Designing a nanobody against a Mycoplasmopsis acyl carrier protein

The target was acyl carrier protein from Mycoplasmopsis: MDRNKIKDIVVARLEKISKKKITPESSLEELKIDSLSLAELIYETELEFKIRIEDEALLKIKTVNNVIDTILNAKKN

The starting nanobody, numbered sequentially along its chain: QVQLQESGGGLVQAGGSLRLSCAASGNSVSLYILGWYRQAPGKEREFVAAINIDGNTRYADSVKGRFTISRDNAKNTVYLQMNSLKPEDTAVYYCASLLRRYWGQGTQVTVSS

In silico complex, binder last:
Amino acid sequence: MDRNKIKDIVVARLEKISKKKITPESSLEELKIDSLSLAELIYETELEFKIRIEDEALLKIKTVNNVIDTILNAKKN
Amino acid sequence: QVQLQESGGGLVQAGGSLRLSCAASGNSVSLYILGWYRQAPGKEREFVAAINIDGNTRYADSVKGRFTISRDNAKNTVYLQMNSLKPEDTAVYYCASLLRRYWGQGTQVTVSS
Repeated sequence: MDRNKIKDIVVARLEKISKKKITPESSLEELKIDSLSLAELIYETELEFKIRIEDEALLKIKTVNNVIDTILNAKKN
Repeated sequence: QVQLQESGGGLVQAGGSLRLSCAASGNSVSLYILGWYRQAPGKEREFVAAINIDGNTRYADSVKGRFTISRDNAKNTVYLQMNSLKPEDTAVYYCASLLRRYWGQGTQVTVSS
């Protein structure tokens, strides 16, 4: 998967949720993105890209870059 | 690694109430978010409500104001209080874990007119 393509998709989805401008360095806490919203984004991403993201990886996500890296490092289904 | 068991379903008259329970066990990270889903005959499974470990909740529009999700973290149990039930709420109700990896076997709710 291409990192720039994943970045664009993740940024667009998080901007829709937060209704704020986002950079890869943005903190999910500052964007007021709660765990329910993050889990939904990850679930939809798993389905779209046919990947599996470990439950424990979700707990380590703090920034938009972390979301992108988690998707890039995920195992293919 | 995660077990989920629903209970509390049954037959109820329209306008009535039921309380569903989901007893959960296993990997604590997977239980961080628990949710209720339902499936009526011939329809796709649909989201009903979810709750995280901090008590934040989310509801489908069709159940807002009538259903309340809650959890007792000491018992690893999640509840769905269903009030003002309608025949359209008739379905098998399922409990699901984080990212919908694990599901219970479901409990039938039937609302008669």

Every structure and effect described here was computed, and none was confirmed by experiment.

When leucine 31 to asparagine and arginine 101 to serine were introduced into the starting nanobody, predicted binding improved. In CDR3, Arg101 had formed salt bridges with the target's Glu46 and Asp55, but sat near its positively charged Arg52. In a shifted pose, Ser101 hydrogen-bonded to the target's Glu54 and Asp55, while Asn31 in CDR1 gained contact with its Leu59. Relief of charge repulsion may have helped, though neither swap was tested alone. This design became the parent sequence.

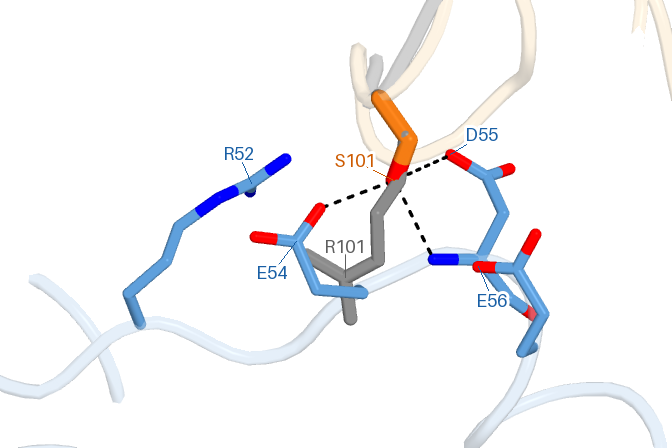
Arginine 101 to serine near target Arg52, Glu54 and Asp55, with the old binder laid onto the new pose, the old side chain gray, the new one orange and target residues blue. Dashes in these pictures mark polar contacts in a single prediction; the text goes by what most predictions agree on, which may be fewer bonds.

For leucine 99 to valine with tyrosine 102 to methionine, predicted affinity fell far below the parent sequence's. Leu99 had nestled against the target's Ala39, Ile42, Ile53 and Leu58, and Tyr102 had hydrogen-bonded to its Glu56. No reliable pose emerged, so we can only infer that a shorter side chain at 99 or the missing hydroxyl at 102 mattered.

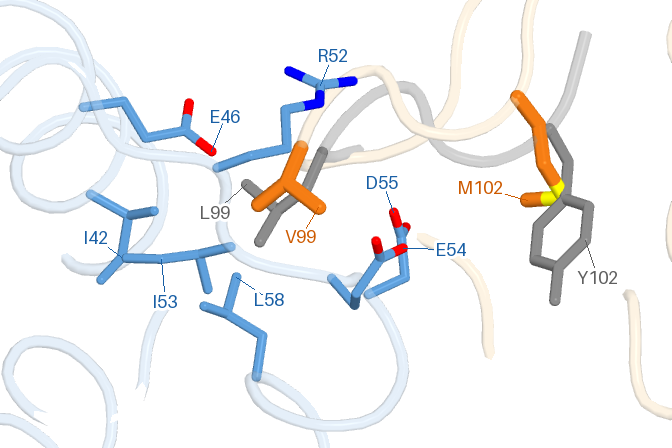
Leucine 99 to valine and tyrosine 102 to methionine, with target Ile42, Ile53, Asp55 and Leu58.

The design carrying asparagine 52 to leucine and leucine 98 to tyrosine was predicted to bind far worse than the parent sequence. In CDR2, Leu52 still touched the target's Leu36 but could not make Asn52's hydrogen bond to its Ser35. Tyr98 kept the old leucine's contacts and added the target's Glu40, which made the lost hydrogen bond the likelier cost.

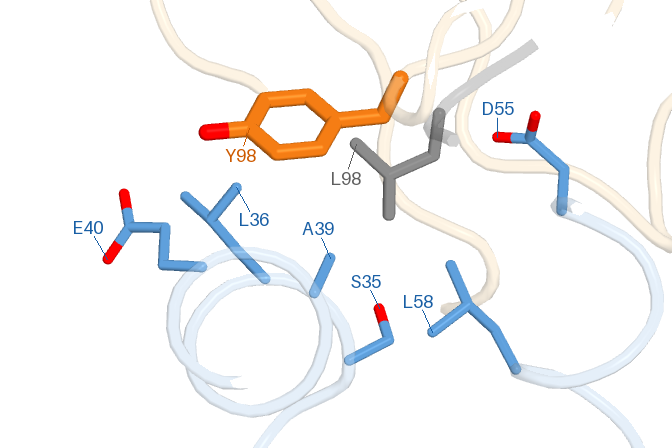
Leucine 98 to tyrosine, with target Leu36, Ala39 and Glu40.

With tyrosine 32 to phenylalanine and arginine 58 to leucine, modelled binding weakened. Phe32 still lay against the target's Asp55, Glu56 and Leu59, but without the hydrogen bond to Glu56. Leu58 in the binder merely rested on the target's Glu40, giving up arginine's salt bridge to Asp34 and hydrogen bond to Ser37. Either polar loss could have contributed.

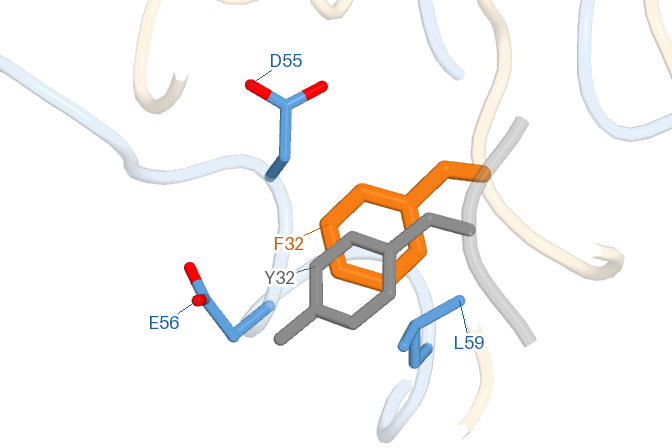
Tyrosine 32 to phenylalanine, with target Asp55, Glu56 and Leu59.

Asparagine 52 to isoleucine with arginine 58 to leucine brought a steep decline in predicted affinity. Ile52 only grazed the target's Ser35, and the new leucine touched its Asp34 and Leu36 without arginine's polar bonds. This patch apparently needed polar partners as well as packing.

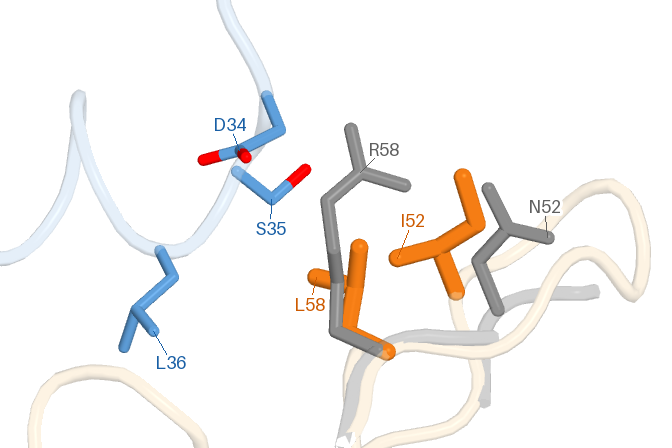
Asparagine 52 to isoleucine and arginine 58 to leucine near target Asp34, Ser35 and Leu36, with the old binder laid onto the new pose.

The design with asparagine 31 to histidine and asparagine 52 to aspartate was a better predicted binder, and became the parent sequence. His31 kept the contact with the target's Leu59. Asp52 stayed against the target's Leu36, but lost the Ser35 hydrogen bond and brought negative charge near Asp34. These contacts did not explain the gain.

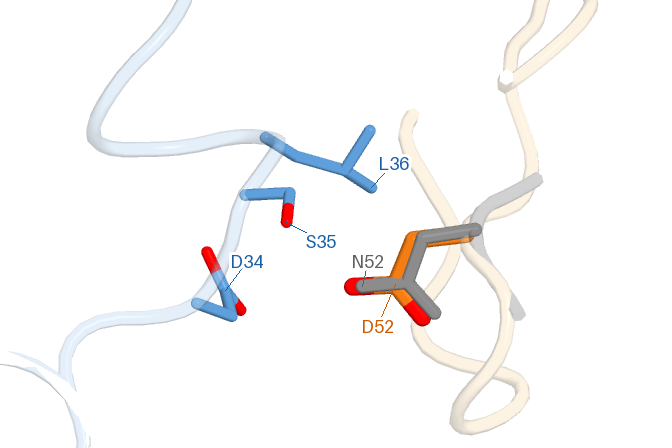
Asparagine 52 to aspartate, with target Asp34, Ser35 and Leu36.

When tyrosine 32 to valine and serine 101 to leucine were introduced, predicted binding weakened sharply, with no dependable pose. Tyr32 had covered the target's Asp55 and Glu56, and Ser101 had hydrogen-bonded to its Glu54 and Asp55. Purely hydrophobic side chains probably suited this acidic stretch poorly.

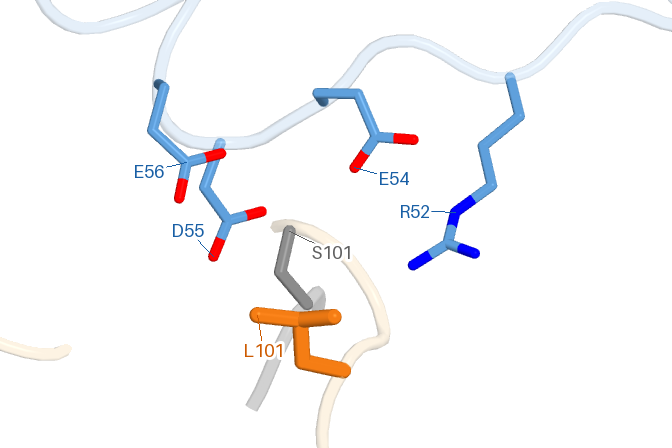
Serine 101 to leucine, with target Glu54, Asp55 and Glu56.

For serine 28 to histidine, isoleucine 53 to arginine, arginine 58 to serine and leucine 98 to tyrosine together, predicted affinity rose. His28 brushed the target's Leu59, and Arg53, like the isoleucine, made no lasting contact. Ser58 replaced arginine's salt bridges with a hydrogen bond to the target's Glu40. Tyr98 spanned the target's Leu36, Ala39 and Glu40, leaving Ser35 and Leu58, while the binder's Asp52 gained a hydrogen bond to Ser35. No single swap could take the credit, and all were carried into the new parent sequence.

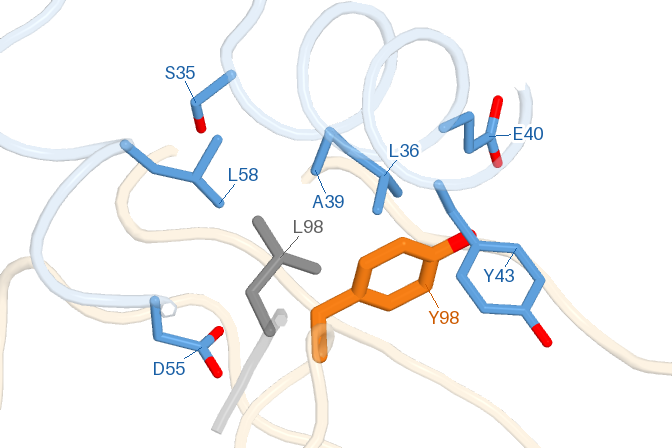
Leucine 98 to tyrosine, with target Ser35, Leu36, Ala39, Glu40 and Leu58.

The design with leucine 99 to aspartate and tyrosine 102 to alanine was a far poorer predicted binder and gave no trustworthy pose. Leu99 had sat among the target's Ile42, Tyr43, Ile53 and Leu58, where burying a charge would likely be costly. Alanine also removed the ring and hydroxyl that had met the target's Glu56.

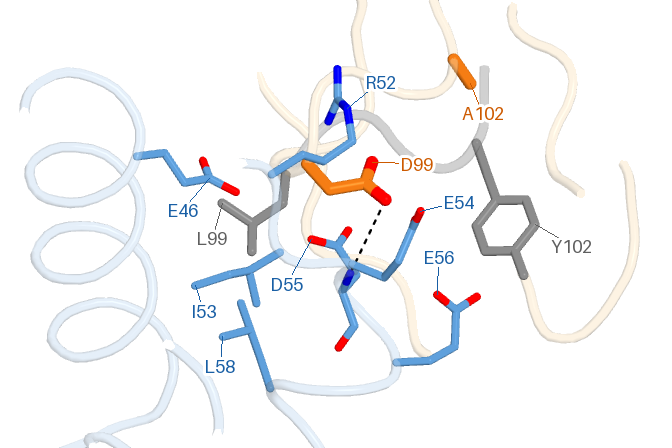
Leucine 99 to aspartate and tyrosine 102 to alanine, with target Ile53, Glu56 and Leu58.

With tyrosine 32 to serine and tyrosine 98 to leucine, computed binding dropped greatly. Ser32 lost tyrosine's hold on the target's Asp55, Glu56 and Leu59. Leu98 traded the target's Leu36 and Glu40 for its Ser35 and Leu58, and the binder's Asp52 lost its hydrogen bonds. The rings may have helped seat neighboring residues too.

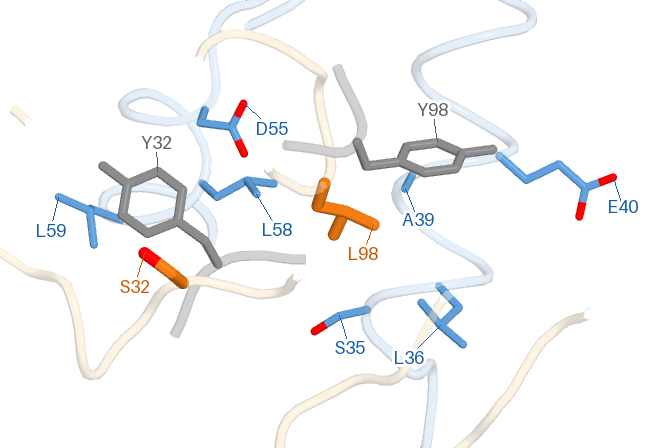
Tyrosine 32 to serine and tyrosine 98 to leucine, with target Leu36, Glu40, Asp55 and Leu59.

Tyrosine 32 to proline, arginine 53 to tryptophan, tyrosine 98 to aspartate and arginine 100 to glycine produced a large decline in predicted affinity. No credible pose remained. Arg53 had lacked stable contacts, but the other swaps removed the tyrosines' packing and Arg100's hydrogen bond to the target's Tyr43. An aspartate near the target's Glu40 may also have been repelled.

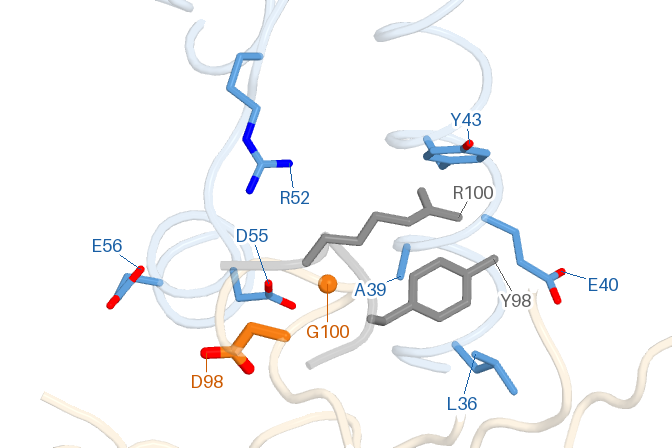
Tyrosine 98 to aspartate and arginine 100 to glycine near target Glu40 and Tyr43, with the variant laid onto the earlier pose.

The design with tyrosine 32 to histidine and aspartate 52 to valine was expected to bind far worse than the parent sequence. His32 left the target's Asp55, Glu56 and Leu59 and hydrogen-bonded to its Ser35, suggesting a rearranged interface. Val52 touched the target's Ser35 and Leu36 without aspartate's hydrogen bonds. Once again, a hydrophobic residue at 52 accompanied a large loss.

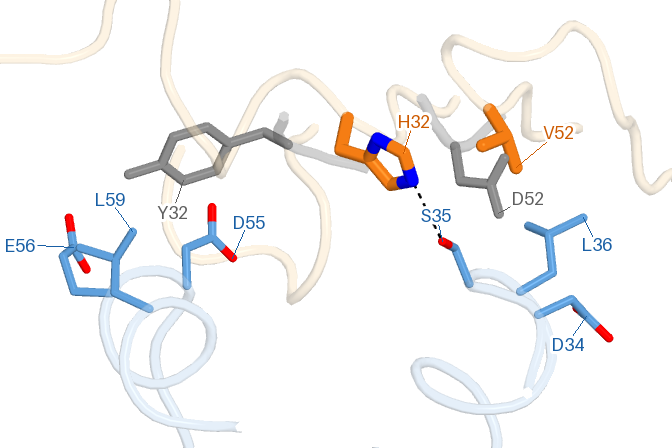
Tyrosine 32 to histidine and aspartate 52 to valine, with target Ser35, Leu36, Asp55 and Glu56.

When tyrosine 32 to threonine and tyrosine 98 to histidine were introduced, predicted binding was much weaker. Thr32 made no persistent contact, and His98 kept the target's Ala39 and Glu40 but lost its Leu36. Both smaller side chains seemed to lack the reach of tyrosine.

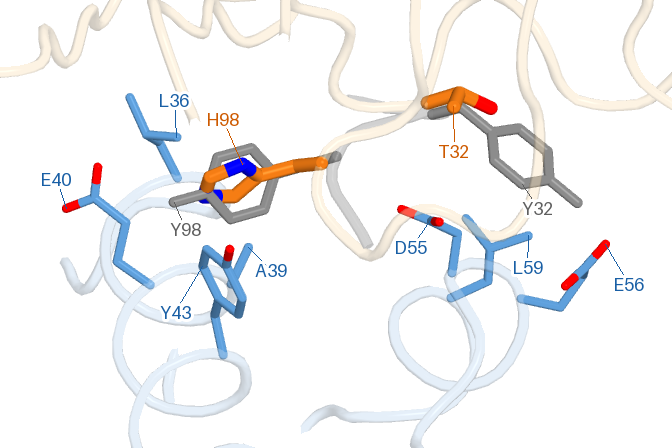
Tyrosine 32 to threonine and tyrosine 98 to histidine, with target Leu36, Ala39, Glu40 and Leu59.

For tyrosine 98 to leucine with arginine 100 to glycine, modelled affinity fell steeply. Both positions kept their backbone hydrogen bonds to the target's Asp55, but Leu98 lost its contact with Leu36 and Glu40, and Gly100 lost Tyr43. Backbone pairing alone appeared insufficient.

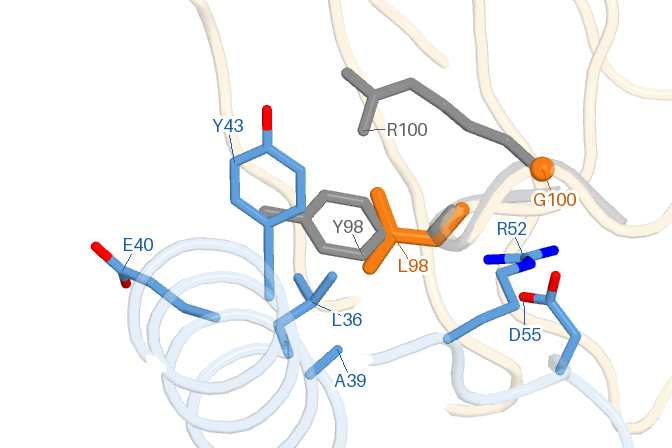
Tyrosine 98 to leucine and arginine 100 to glycine, with target Leu36, Glu40, Tyr43 and Asp55.

The design with histidine 31 to aspartate and tyrosine 32 to histidine was predicted to bind about as well as the parent sequence, which was retained. Position 31 only skimmed the target's Leu59 either way. This time His32 preserved tyrosine's packing on the target's Asp55, Glu56 and Leu59. Histidine could therefore serve here, pointing toward Val52 as the problem in the earlier pairing.

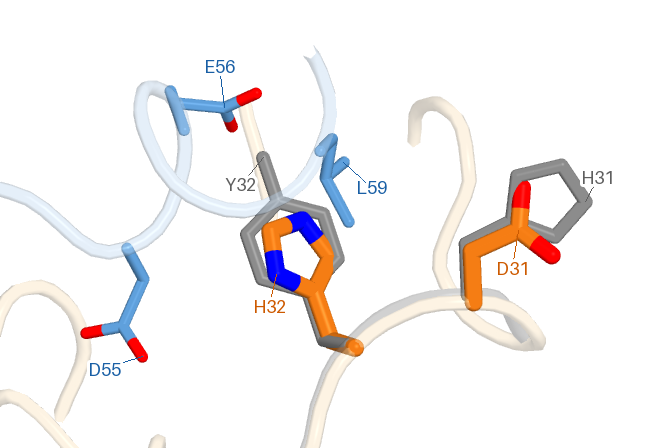
Histidine 31 to aspartate and tyrosine 32 to histidine, with target Asp55, Glu56 and Leu59.

With aspartate 52 to asparagine and serine 58 to arginine, predicted binding was essentially unchanged, and the parent sequence stayed. Asn52 kept the hydrogen bond to the target's Ser35, while Arg58 formed a salt bridge with its Glu40 and a hydrogen bond to Ser37. Either polar pair seemed to satisfy this patch.

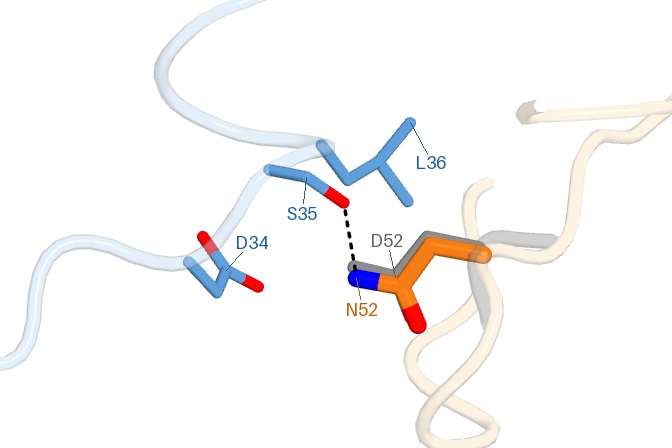
Aspartate 52 to asparagine, with target Asp34, Ser35 and Leu36.

Tyrosine 32 to arginine, serine 58 to threonine, serine 97 to lysine and serine 101 to glycine led to a major decline in predicted affinity. Arg32 and Lys97 formed salt bridges with the target's Asp55, and Arg32 with its Glu56 too. But Arg32 lost the target's Leu59, Thr58 exchanged the Glu40 hydrogen bond for contact with Leu36, and Gly101 lost serine's whole network. Complementary charge apparently could not replace close fit.

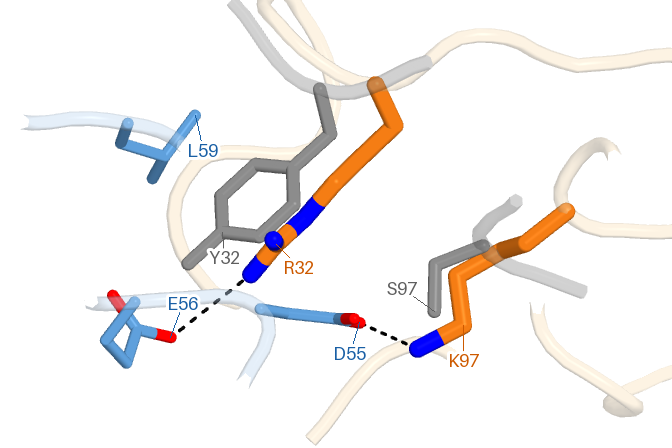
Tyrosine 32 to arginine and serine 97 to lysine, with target Asp55, Glu56 and Leu59.

The best design overall was the eighth, with a confidently modelled interface and far better predicted binding than the start. It carried His28, His31, Asp52, Arg53, Ser58, Tyr98 and Ser101.

Its sequence was: QVQLQESGGGLVQAGGSLRLSCAASGNHVSHYILGWYRQAPGKEREFVAAIDRDGNTSYADSVKGRFTISRDNAKNTVYLQMNSLKPEDTAVYYCASYLRSYWGQGTQVTVSS

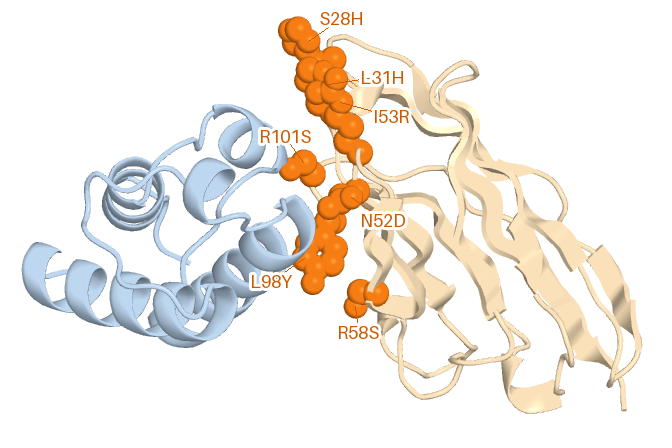
The final complex, with the target pale blue, the binder pale orange and side chains that differ from the start as orange spheres.

So what did this target want? Because swaps always came in groups, the preferences are inferred. The predictions favored a CDR3 whose backbone hydrogen-bonded to the target's Asp55, with small hydroxyl side chains, Ser97 and Ser101, bonding to that same aspartate. They favored Leu99 in the hydrophobic patch around the target's Ile42, Ile53 and Leu58, Tyr98 across its Leu36, Ala39 and Glu40, Arg100 on its Tyr43, and Tyr102 on its Glu56.

Elsewhere in the binder, they favored a tyrosine or histidine ring at 32, aspartate or asparagine at 52 beside the target's Ser35, and serine or arginine at 58. They disfavored designs with hydrophobic residues at 52 or 58, a non-aromatic residue at 32, a shorter or charged residue at 99, or salt bridges gained at the expense of packing and hydrogen bonds.